The surface of thioredoxin that this binder covered was made of loops, the edge of a strand and parts of two helices, with greasy side chains lying beside polar groups and exposed backbone. The binder, a helical miniprotein of 70 residues, met it mainly with its first and third helices.

Target sequence: MRIEVLGTGCAKCNKMEENVRKAVEELDIQAEIEKVSDIGKIIEYGVMTTPALVIDGEVKASGRIVDVDTIKKWLKGET

Starting binder sequence: SLRRKIRRFRRELREAYKEVREQYSKKAAKKVKKIIDEALEDVEKVDSEEALEEIRREAAREILKISEAD

This is the structural model for those sequences.
């Protein structure tokens, strides 16, 4: 499982990454978590706002911080 | 088709503004709205997918700079 947090380290981006790490820990799953800060790569995802969350290549959110419980649902394959 | 891609781009712009208005400062939201209004005007004259993509990339770059600065 590959999780990408798009953003350059603003407070909102850091909070999103914290929430992702907490969700992964609470589910006790193995996941690769990467922070993507290159604007060109962010644009290639079709994203115009940060922070953004990409799970296995699918953009789940942009322009907002997502809470831990919602991330856990997405990691379990729930919509 | 070019028409479908233009409609998708307009929808993406509206969604981006909604997120910025709800999550960012009023100053950032005003800057993003100005960028979106210019992009919407530019796409009215577009006649190729290449021209549409140039507009999309430029708008996204400008909005992302505002998002990161906020």
């Amino acid at each position: 499982m590959r999780i990408e947090v798009l953003g350059t380290g603003c407070a909102k981006c850091n909070k999103m990454e914290e929430n992702v790490r907490k969700a992964v820990e609470e589910l006790d799953i193995q996941a690769e978590i990467e922070k993507v800060s290159d604007i060109g790569k962010i644009i290639e995802y079709g994203v115009m706002t940060t922070p953004a969350l990409v799970i296995d290549g699918e953009v789940k959110a942009s322009g907002r911080i997502v809470d831990v419980d919602t991330i856990k649902k997405w990691l379990k394959g729930e919509t | 088709s070019l028409r479908r891609k233009i409609r998708r781009f307009r929808r993406e712009l509206r969604e981006a503004y909604k997120e910025v208005r709800e999550q960012y400062s009023k100053k950032a939201a005003k800057k993003v709205k100005k960028i979106i209004d210019e992009a919407l005007e530019d796409v009215e004259k577009v006649d190729s997918e290449e021209a549409l993509e140039e507009i999309r990339r430029e708008a996204a770059r400008e909005i992302l700079k505002i998002s990161e600065a906020d």

All structures and effects here came from computer modelling, and none was confirmed by experiment. Replacements refer to the binder, and each design was built on the running best and compared with it.

The first design, E68A, shortened a helix 3 glutamate that rested against the target's T8. Binding was predicted to stay about the same. Alanine still reached T8, suggesting that this contact did not need the carboxylate. The starting binder remained the running best.

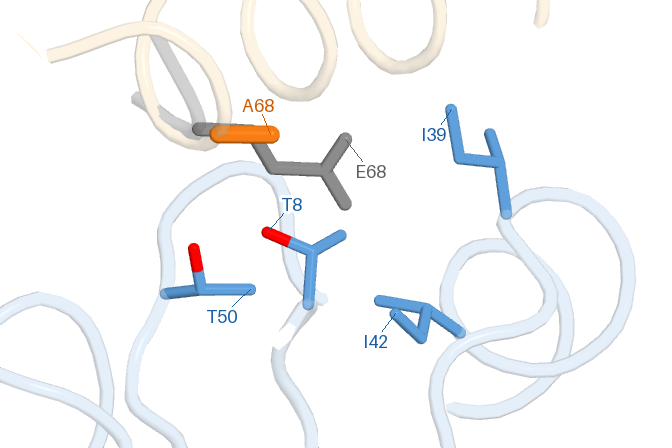
E68A beside the target's T8, I39, I42 and T50, with the old side chain gray, the new one orange and target residues blue. These views use one predicted model apiece and draw its polar contacts as dashes; the description keeps to bonds found in a majority of the models.

In E19Q+R57S+E68R, the original residues lay against the target's G63, grazed I43 and touched T8, respectively. This too left predicted binding essentially unchanged. Glutamine hydrogen-bonded to the target's T49 and the backbone of S62, and arginine reached I39 as well as T8. Contacts lost elsewhere may have offset these gains, and nothing was kept.

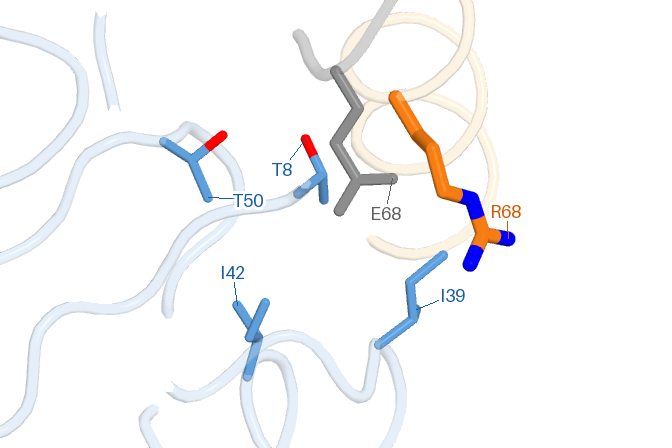
E68R near the target's T8, I39, I42 and T50.

Y24L+R61L+I63F altered a loop tyrosine that hydrogen-bonded to the target's T50 backbone, an arginine at the fringe of I43 and an isoleucine against M48. The combination was predicted to diminish binding and gave no reliable placement. Leucine cannot make the tyrosine's hydrogen bond, but any of the replacements could have been responsible.

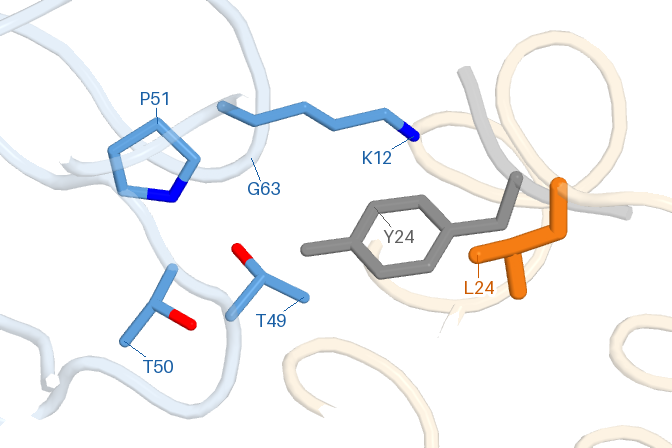
Y24L with the target's K12, T49, T50, P51 and G63.

S67Q lengthened a helix 3 serine that sat against the target's T49. This replacement was predicted to boost binding. Glutamine kept that contact and hydrogen-bonded to the backbone of the target's M48 and T50, probably because its amide could reach loop atoms too distant for serine. The design became the running best.

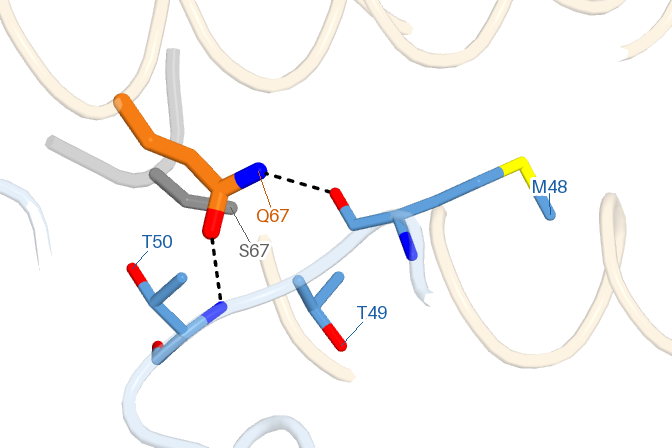
S67Q next to the target's M48, T49 and T50.

A16L+L64K+K65N came next. The binder's A16 skimmed the target's M48 and T49, L64 nestled among I39, I42, M48 and T49, and K65 brushed I39. Together the replacements were predicted to diminish binding sharply, and the binder could not be placed with confidence. A lysine charge among greasy side chains was a likely cost, though it was not tested alone.

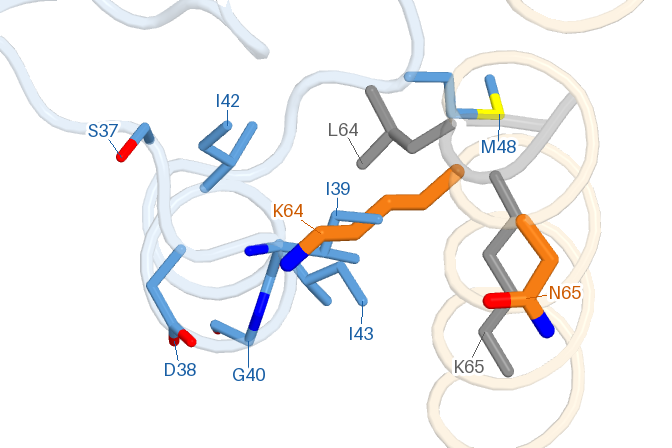
L64K and K65N, laid onto the earlier design's pose, with the target's I39, I42, I43 and M48.

In L13R+E68P, the helix 1 leucine had touched the target's M48, and the glutamate T8. The pair was predicted to diminish binding. Arginine still met M48 and proline touched the target's C10, but the binder's Q67 lost its hydrogen bonds to the loop backbone. Proline may have distorted the end of helix 3 and displaced its neighbor.

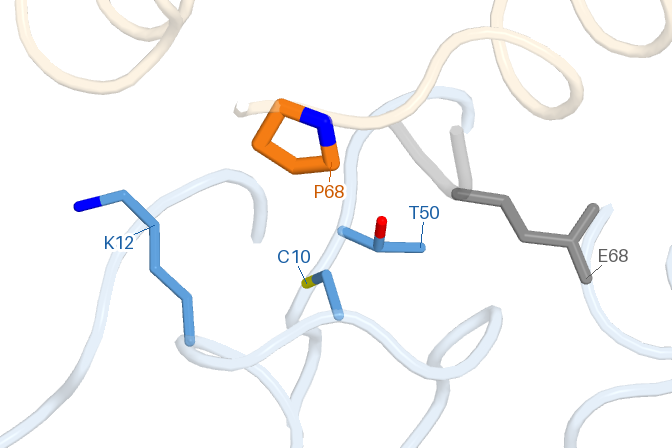
E68P near the target's C10, K12 and T50, with the old binder laid onto the new pose.

A60E+L64R replaced an alanine against the target's M48 and the leucine amid I39, I42, M48 and T49. Predicted binding fell steeply, and no dependable arrangement emerged. Both replacements brought charge to a hydrophobic patch, where shedding water would presumably be costly.

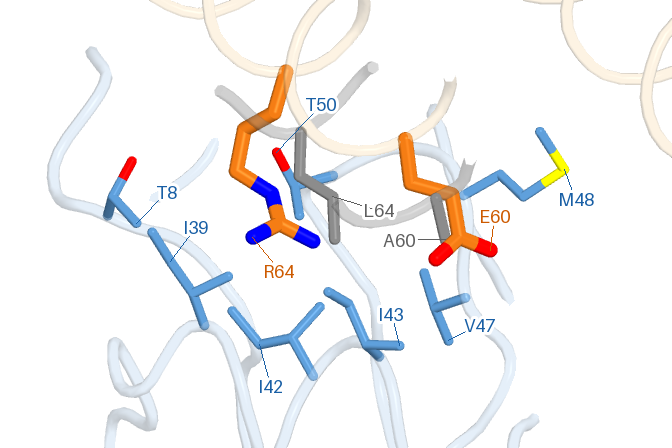
L64R and A60E among the target's I39, I42, I43 and M48.

A16Q+A60K exchanged two alanines, the first just reaching the target's M48 and T49 and the second resting on M48. The design was predicted to diminish binding greatly. Its placement was uncertain, but long polar side chains plausibly fitted poorly so close to the methionine.

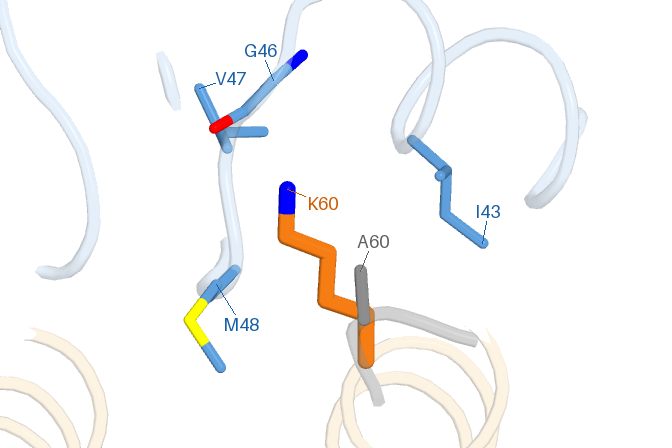
A60K beside the target's I43, G46, V47 and M48.

Y24H+Q67H changed the tyrosine, now only lightly touching the target's C10 and T50, and the glutamine bonded to the M48 and T50 backbone. A large loss of binding was predicted, with no trustworthy model of the complex. Histidine's shorter, stiffer side chain may have been unable to reproduce the glutamine's bonds, although the two replacements were not separated.

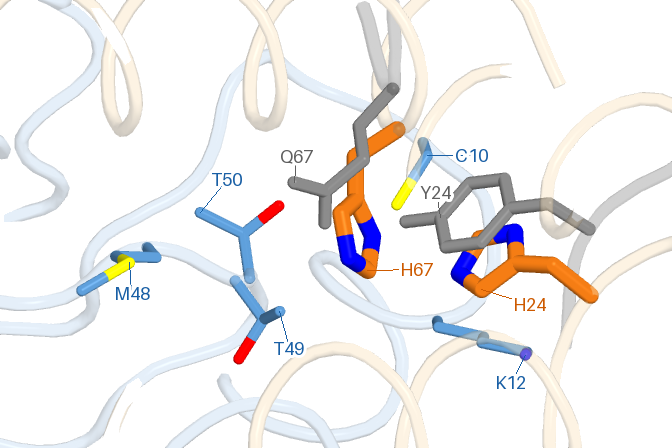
Q67H and Y24H with the target's C10, K12, M48, T49 and T50.

In L13K+R57M+A60S, the leucine and alanine had both contacted the target's M48, and the arginine I43. These replacements were predicted to diminish binding severely and left the binder's position unresolved. Making two of the methionine's partners polar offered one possible explanation.

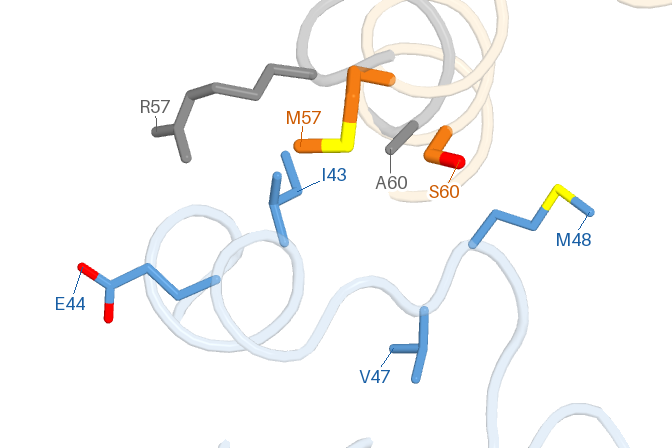
A60S and R57M near the target's I43, E44, V47 and M48.

L64I+K65L altered the leucine lying among the target's I39, I42, M48 and T49 and the lysine at the margin of I39. The pair was predicted to boost binding. Isoleucine gave up I42 but reached T50, while the new leucine settled against I39. Wider hydrophobic coverage probably helped, though neither replacement could be credited alone. Both joined S67Q in the running best.

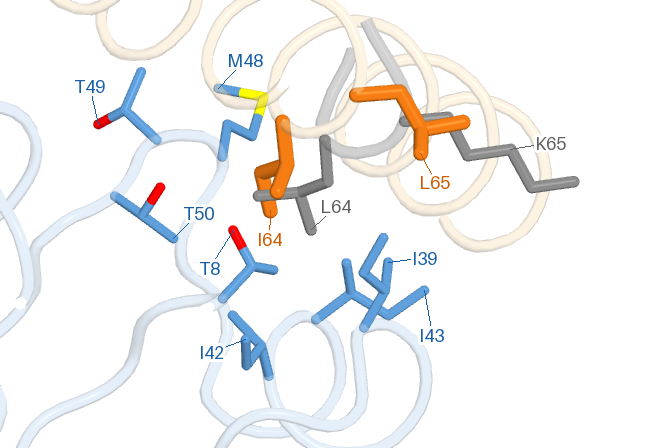
L64I and K65L against the target's I39, I42, I43, M48, T49 and T50.

F9L+A60L+L65A changed a phenylalanine on the target's M48, an alanine on I43 and M48, and the leucine on I39. Binding was predicted to weaken substantially. The binder's L60 spread across I39, I42, I43 and M48, but its L9 and A65 held no lasting contact, and its I64 lost I39 and M48. The larger residue at 60 may have crowded out its neighbor.

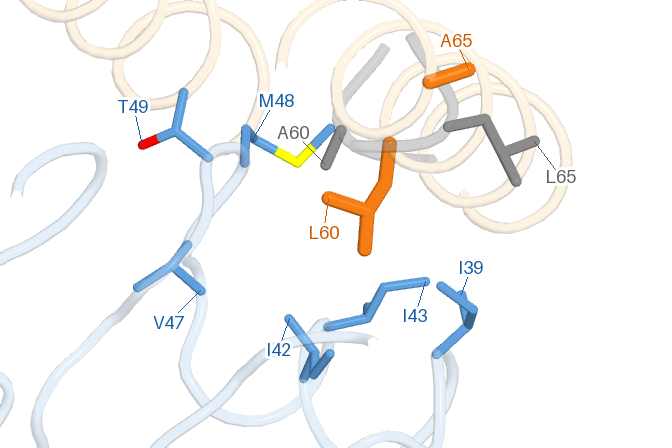
A60L and L65A with the target's I39, I42, I43 and M48.

R61I+Q67Y replaced an arginine now touching the target's I39 and the glutamine, which lay against T49 and T50 and bonded to the T50 backbone. This was predicted to diminish binding markedly. No credible placement was found, perhaps because a bulky ring could not fit where the slender amide had.

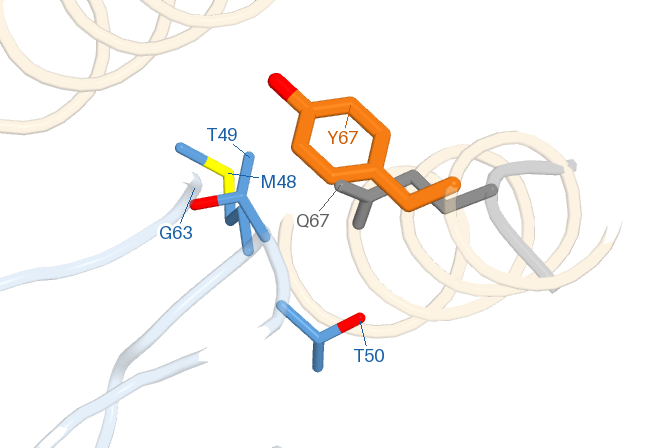
Q67Y beside the target's M48, T49, T50 and G63.

In R57K+L65F+Q67R, the outgoing residues touched the target's I43, I39 and the T49–T50 pair, respectively. The prediction was for far weaker binding. Lysine kept I43, but phenylalanine found no stable partner. Arginine retained the T50 backbone bond yet left T49 for the target's K12, where like charges may have repelled.

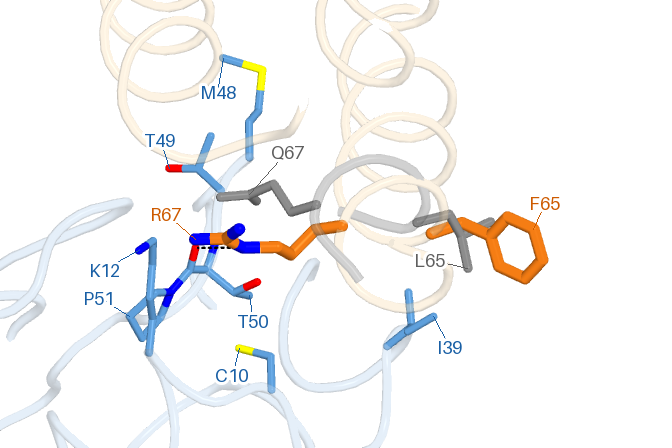
Q67R and L65F near the target's K12, I39, M48, T49 and T50.

L13F+Q23K changed two helix 1 residues, the leucine on the target's M48 and a glutamine that touched R64 and made a backbone hydrogen bond with K12. The design was predicted to diminish binding. Phenylalanine kept M48, though the binder's F9 lost it. Lysine preserved the hydrogen bond but not the R64 contact, and its charge probably sat poorly near two basic target residues.

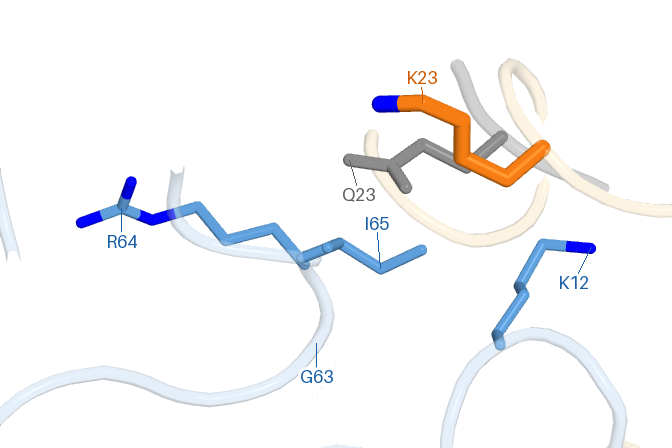
Q23K with the target's K12, G63, R64 and I65.

Q23M+I64L+E68A replaced that same glutamine, the isoleucine among the target's I39, M48, T49 and T50, and the glutamate on T8. The combination was predicted to boost binding greatly. Methionine lay across the target's K12, P51, R64 and I65, leucine regained I42, and alanine kept T8. The binder's E19 and Y24 also gained hydrogen bonds to the target's T49 and T50, respectively. Methionine's flexible, nonpolar chain plausibly suited P51, I65 and the aliphatic stems of the basic residues, but its share was not isolated. All three replacements were kept.

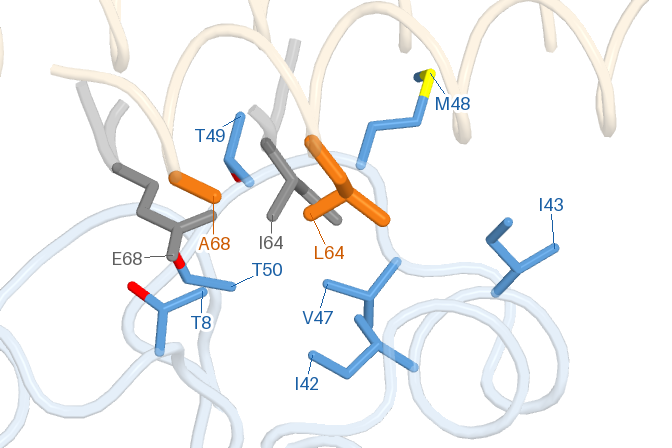
I64L and E68A with the target's T8, I42, I43, M48, T49 and T50.

This design was the best overall. It differed from the start by Q23M+K65L+S67Q+E68A, had a confidently modelled interface and was predicted to bind far better.

Final binder sequence: SLRRKIRRFRRELREAYKEVREMYSKKAAKKVKKIIDEALEDVEKVDSEEALEEIRREAAREILLIQAAD

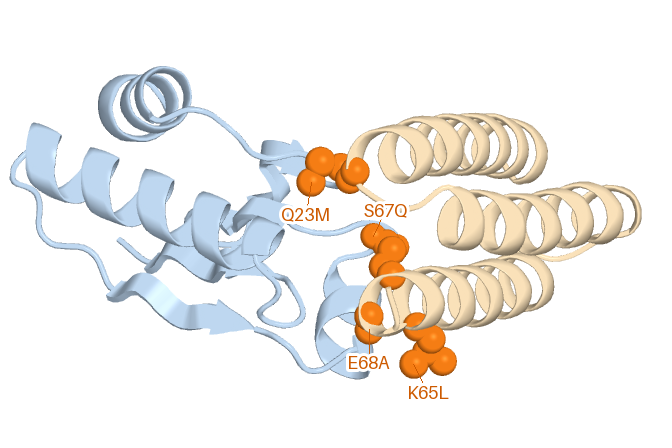
The whole final complex, with the target pale blue, the binder pale orange and side chains that differ from the start as orange spheres.

The predictions favored a binder that surrounded the target's M48 and the neighboring I39 and I42 with nonpolar side chains: leucine at binder positions 13, 64 and 65, isoleucine at 63 and a small alanine at 60. Along the target's M48–T50 loop they favored hydrogen bonding, most clearly from glutamine at 67, supported by the binder's E19 and Y24. Methionine at 23 extended the nonpolar contact to the target's P51 and I65, while position 68 tolerated several side chains. The features to avoid, mostly inferred from combined replacements, were charge at 13, 60 or 64, a polar or larger residue at 60, rings at 67, positive charge near the target's K12 and R64, and proline at the end of helix 3.